The target was an ABM domain-containing protein from Pseudomonadota.

Target sequence: MPYVKIMATLLAKPGKAEELETLLFAMAPDCRMEPGNLRWDVWRDQAKADRYILDELYIDNAAAAAHRATPHFKNYLSRIHDLAERTAFVLDPVLVANKNG

Starting nanobody, numbered sequentially rather than by an antibody scheme: QLQLVESGGGLVQAGGSLRLSCTASGSTFKMGWFRQGPGKEREFVAVITVGTDSTYYVDSVKGRFTISRDNAKNTLYLQMNSLKSEDTAVYYCAAIGASGYSLFDYWGKGTRVTVSS

All complexes were modelled, and every binding outcome was predicted from those models rather than measured.

The first variant carried F104H in the nanobody's third complementarity-determining region (CDR3), where Phe104 rested against target Leu38. The replacement was predicted to be strongly deleterious and was discarded. The variant could not be placed reliably on the target, so its contacts were unknown. A smaller, more polar ring was plausibly a poor partner for leucine.

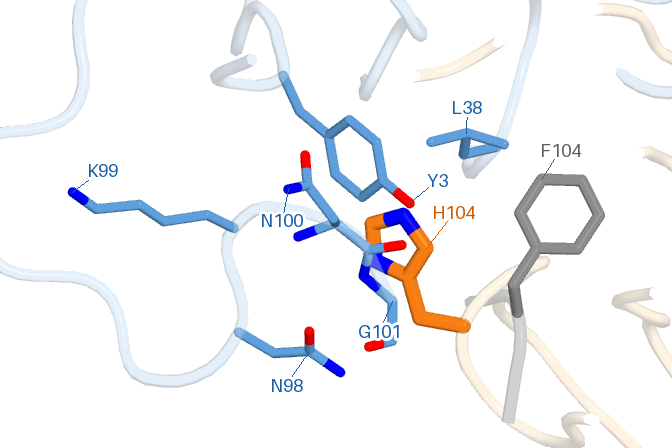
F104H laid onto the parent's pose near target Tyr3, Leu38 and Asn98 to Gly101, with the old side chain gray, the new one orange and target residues blue. Throughout, dashed lines are the polar contacts of just the one model drawn; the text goes by what most predictions agree on, which may be fewer bonds.

G51K added a side chain in CDR2, where Gly51 had made no consistent contact with the target. This variant was predicted to bind better and became the parent sequence. Lys51 lay against target Met33. Its aliphatic stem may have contributed, or replacing a flexible glycine may simply have steadied the loop.

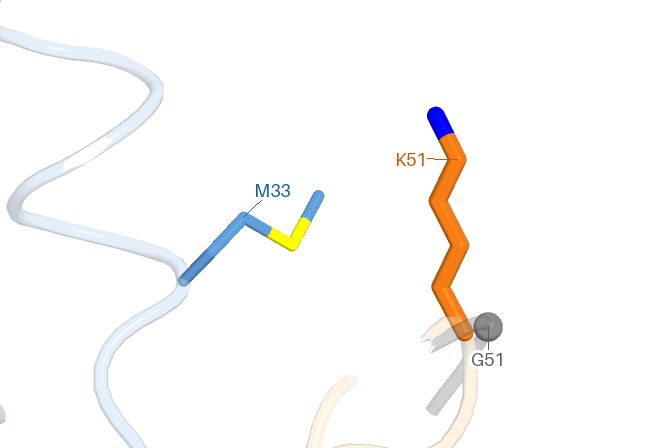
G51K beside target Met33.

In the same loop, T49V replaced a threonine that touched target Met33 and hydrogen-bonded to its backbone. The change was computed to be favorable and was carried forward. Val49 gave up the hydrogen bond but contacted both Met33 and Pro35 of the target, suggesting that this nonpolar patch preferred a methyl group to a hydroxyl on a side chain of similar size.

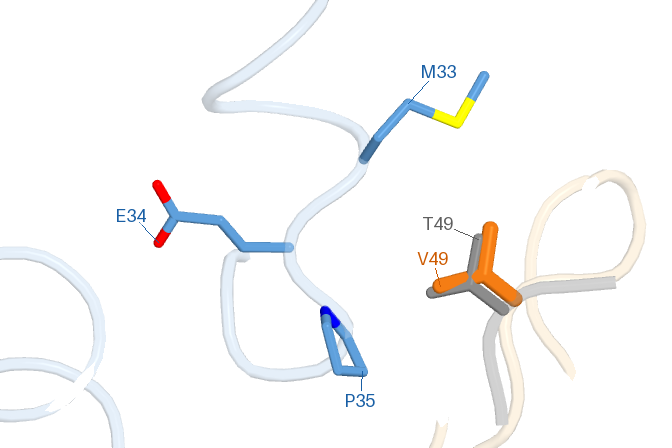
T49V with target Met33, Glu34 and Pro35.

F29M altered CDR1, where Phe29 sat against target Arg32 and Met33. It was expected to reduce affinity, and Phe29 was retained. Met29 reached the same two residues, so the contacts alone did not explain the loss. A flexible chain may have covered them less well than a flat ring.

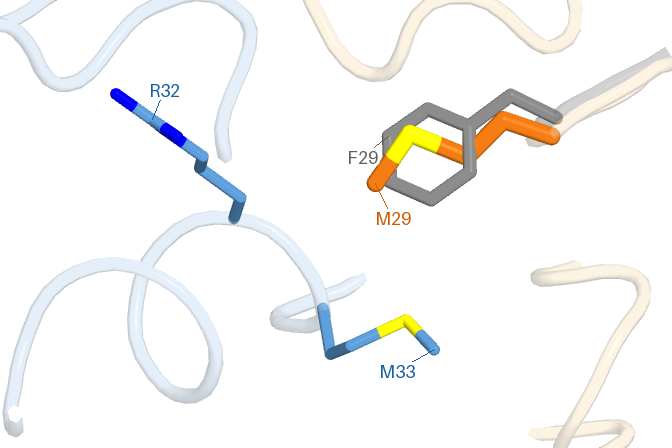
F29M next to target Arg32 and Met33.

L103E introduced a charge in CDR3, where Leu103 only grazed target Leu38, Arg39 and Leu57. The replacement was predicted to be beneficial and entered the parent sequence. Glu103 formed a salt bridge with Arg39, made a main-chain hydrogen bond to the Leu38 backbone and leaned on Leu57. Binder Tyr101 also gained hydrogen bonds to target Asn37 and contact with Leu38. Charge pairing probably helped seat the loop along this target strand.

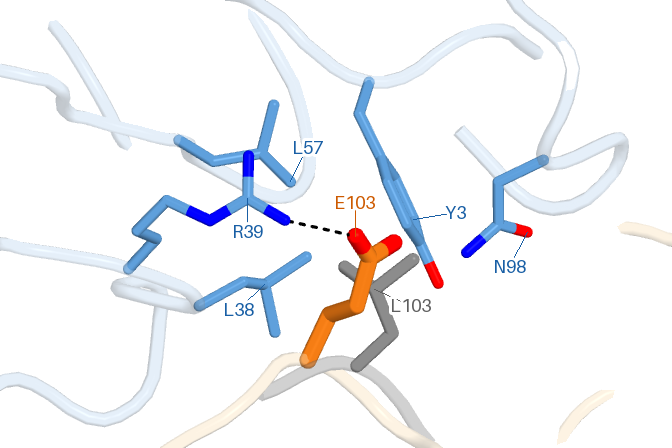
L103E among target Tyr3, Leu38, Arg39 and Leu57.

F104A removed the CDR3 ring that contacted target Leu38. The variant was predicted to bind far worse and was set aside. Ala104 had no stable contact, binder Lys51 lost target Met33, and binder Tyr101 lost target Arg32 and its bond to the Asn37 backbone. New contacts, including binder Ile96 with Leu38, evidently did not compensate. Together with F104H, this suggested that a large nonpolar group anchored the loop here.

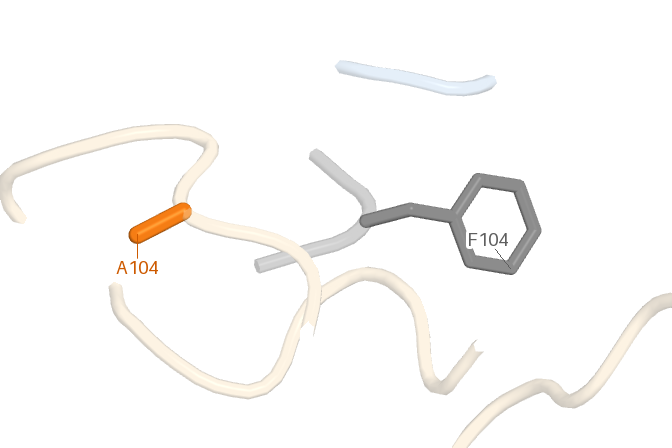
F104A with the parent laid onto the variant's pose and no target residue near enough to be drawn.

F29Y added a hydroxyl to the CDR1 ring lying on target Arg32 and Met33. It was computed to be unfavorable, leaving the parent sequence unchanged. Tyr29 stayed against Arg32 and hydrogen-bonded to its backbone but no longer touched Met33. The new bond apparently did not repay the lost nonpolar contact.

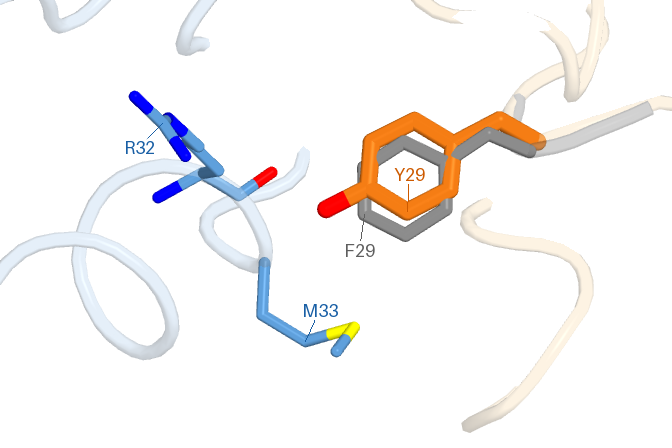
F29Y with target Arg32 and Met33.

F29E exchanged the same ring, with its contacts to target Arg32 and Met33, for an acidic side chain. This replacement was expected to reduce affinity sharply and was not kept. Glu29 made no lasting contact, even with the arginine, and binder Tyr101 lost its interactions with target Arg32 and Asn37. Arg32 thus seemed to serve this position as a packing surface rather than a charge partner.

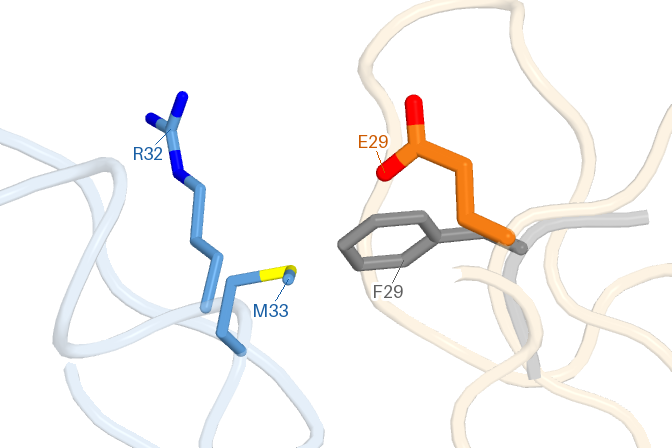
F29E near target Arg32 and Met33.

Y56M lay just after CDR2, where Tyr56 touched target Pro35, Ile59, Asp60 and Ala63 and hydrogen-bonded to Asp60 and the Ala63 backbone. The change was predicted to be neutral, and the parent sequence kept tyrosine. Met56 lost the hydrogen bonds but preserved contact with Pro35, Ile59 and Ala63, implying that nonpolar coverage supplied much of this position's value.

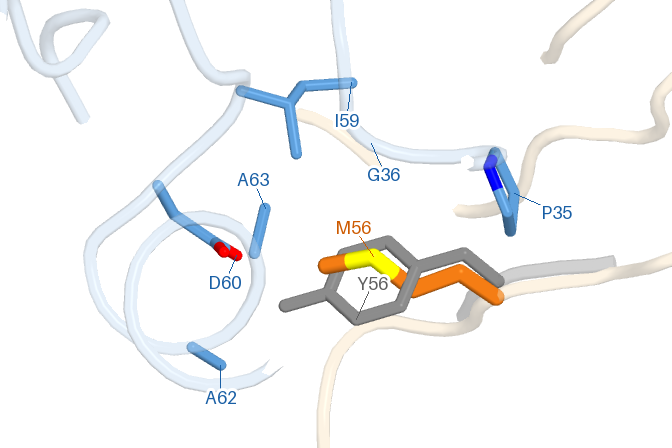
Y56M against target Pro35, Ile59, Asp60 and Ala63.

E103Y replaced the CDR3 glutamate that paired with target Arg39, bonded to the Leu38 backbone and touched Leu57. It was computed to be highly unfavorable and was dropped. Tyr103 hydrogen-bonded to Arg39 and contacted both it and Leu57, but the salt bridge and main-chain bond disappeared, as did the bond from binder Tyr101 to the target Asn37 backbone. A bulky neutral ring probably could not hold the loop in the same alignment.

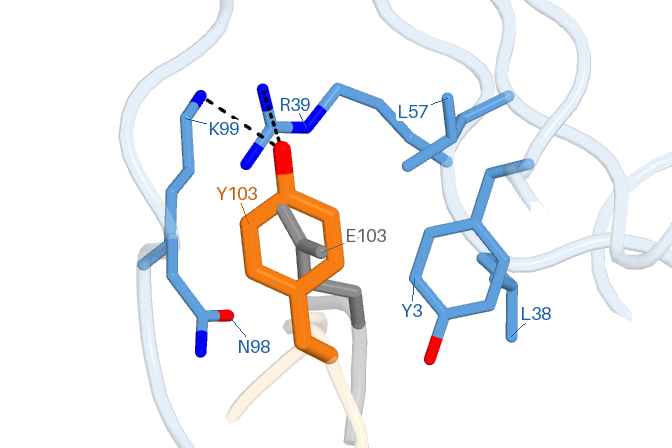
E103Y among target Leu38, Arg39, Leu57 and Lys99.

Y101K changed a CDR3 tyrosine that contacted target Arg32, Leu38 and Arg39 and hydrogen-bonded to the side chain and backbone of Asn37. The replacement was expected to enhance affinity and was adopted. Lys101 merely brushed Arg32 and Leu38, so its own contacts did not account for the gain. Neighboring binder Ser102, however, acquired a hydrogen bond to the target Leu38 backbone, suggesting that removing the ring let the loop settle against the strand.

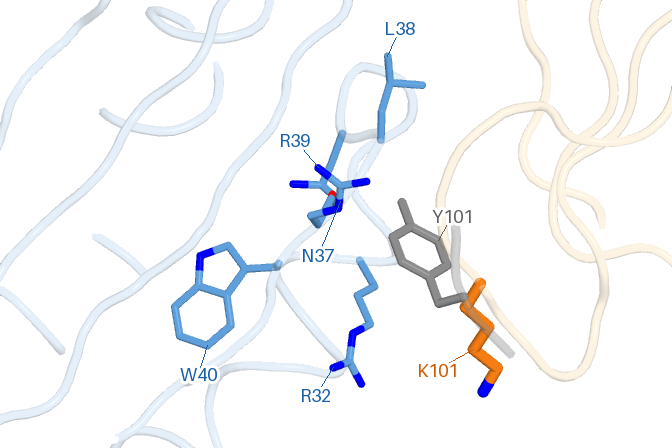
Y101K with target Arg32, Asn37, Leu38 and Arg39.

V49I enlarged by one carbon the CDR2 valine that rested on target Met33 and Pro35. The variant was predicted to bind much worse, so valine stayed. Ile49 touched the same residues, but binder Ser102 and Glu103 lost their bonds to the target Leu38 backbone, and Glu103 left target Leu57. Other contacts appeared, including binder Arg42 with target Asn100. The extra bulk may have nudged the nanobody enough to disturb CDR3.

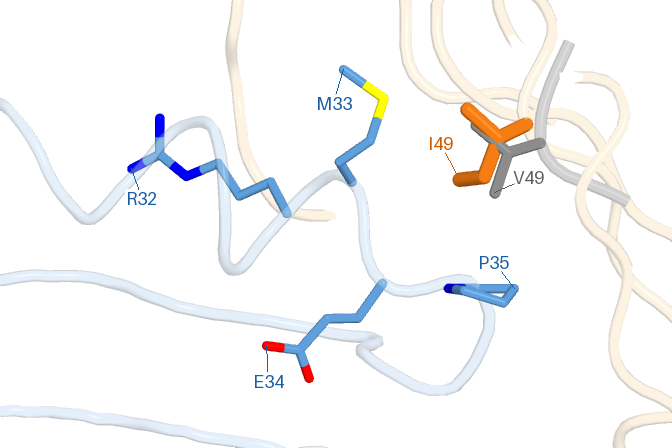
V49I beside target Arg32, Met33, Glu34 and Pro35.

F29L put a branched aliphatic chain in place of the CDR1 ring that covered target Arg32 and Met33. It was predicted to be markedly deleterious and was rejected. Leu29 reached only Met33, and the nanobody shifted on the target. Binder Lys51 left Met33, the CDR3 bonds to the target Leu38 backbone broke, and binder Asp59 approached the like-charged target Asp60. Hydrophobicity alone appeared insufficient to maintain the orientation.

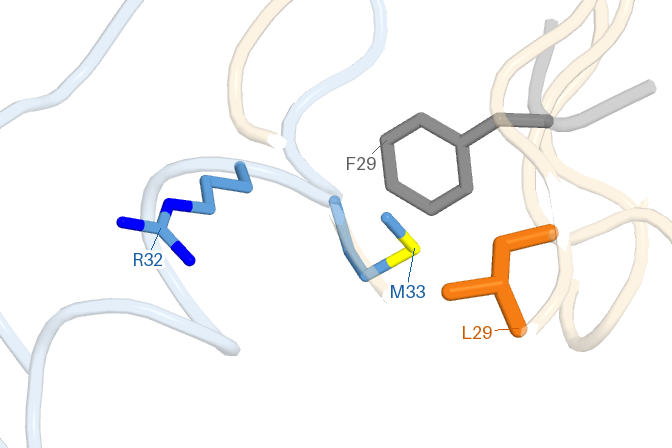
F29L alongside target Arg32 and Met33.

K51S shortened the CDR2 lysine that lay against target Met33. The variant was predicted to bind about as well as the parent sequence, which retained lysine. Ser51 made only marginal contact with Met33. The earlier benefit at this position therefore probably owed more to replacing glycine than to lysine's charge or length.

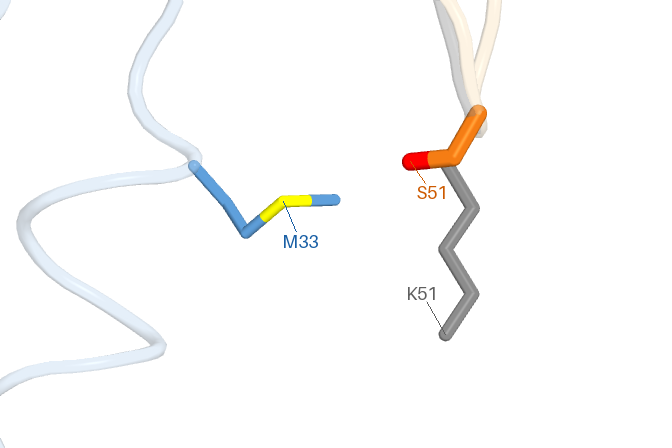
K51S next to target Met33.

E103L restored the original leucine in place of a glutamate that by then paired with both Arg39 and Lys99 of the target, bonded to the Leu38 backbone and touched Leu57. The reversion was expected to reduce affinity greatly and was not carried forward. Leu103 was left with only a nonpolar contact to Leu38. As with tyrosine, the salt bridging and main-chain bond vanished together, supporting a role for the charge in positioning the loop.

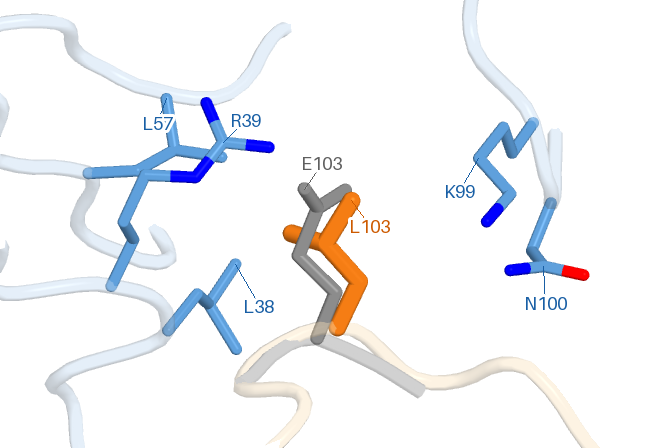
E103L with target Leu38, Arg39, Leu57 and Lys99.

S54M lengthened a CDR2 serine that touched target Pro35. Its effect was computed to be neutral, and serine was kept. Met54 likewise contacted only Pro35, so the added atoms apparently found no further useful surface.

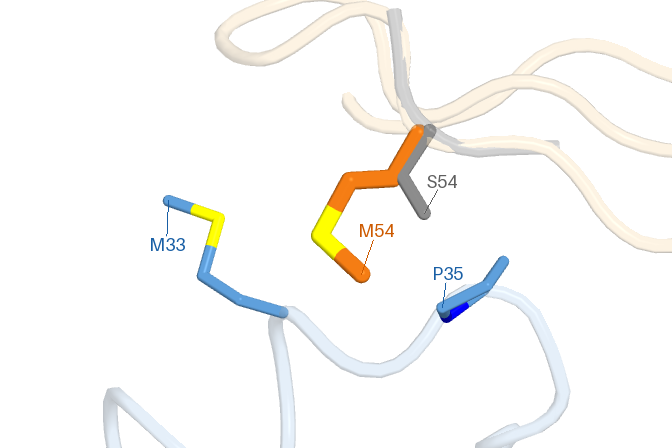
S54M near target Met33 and Pro35.

The best design overall combined T49V, G51K, Y101K and L103E. It was predicted to bind far better than the starting nanobody, and its interface was modelled with confidence.

Final nanobody sequence: QLQLVESGGGLVQAGGSLRLSCTASGSTFKMGWFRQGPGKEREFVAVIVVKTDSTYYVDSVKGRFTISRDNAKNTLYLQMNSLKSEDTAVYYCAAIGASGKSEFDYWGKGTRVTVSS

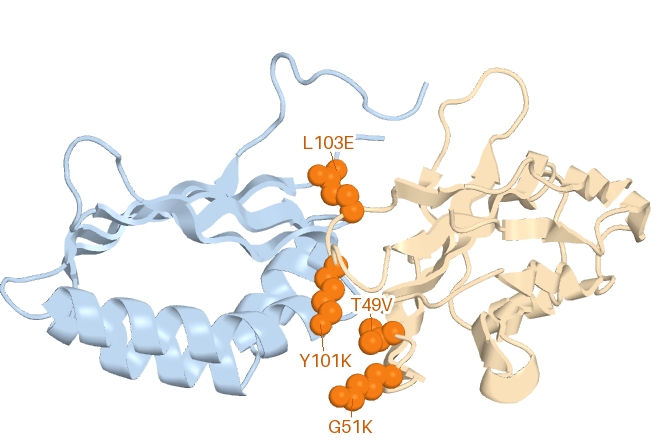
The final complex, with the target pale blue, the nanobody pale orange and the side chains changed by T49V, G51K, Y101K and L103E as orange spheres.

Taken together, the predictions favored a binder that paired charge and backbone hydrogen bonds along the target's Asn37–Arg39 strand with closely fitted nonpolar contacts around Met33 and Pro35. In CDR3 this meant glutamate at 103 facing target Arg39 and Lys99, phenylalanine at 104 on target Leu38, and lysine rather than tyrosine at 101. Elsewhere they favored phenylalanine at 29 across target Arg32 and Met33, a compact valine at 49, lysine or serine rather than glycine at 51, and a sizeable, largely nonpolar side chain at 56 over target Pro35 and Ile59. Position 54 accepted serine or methionine. Binder Lys30, which bonded to the target backbone, and Phe44, which covered target Met1 and Ile59, also belonged to the interface but were never varied. The predictions argued against uncharged replacements at 103, smaller or more polar residues at 104, extra bulk at 49 and each tested departure from phenylalanine at 29.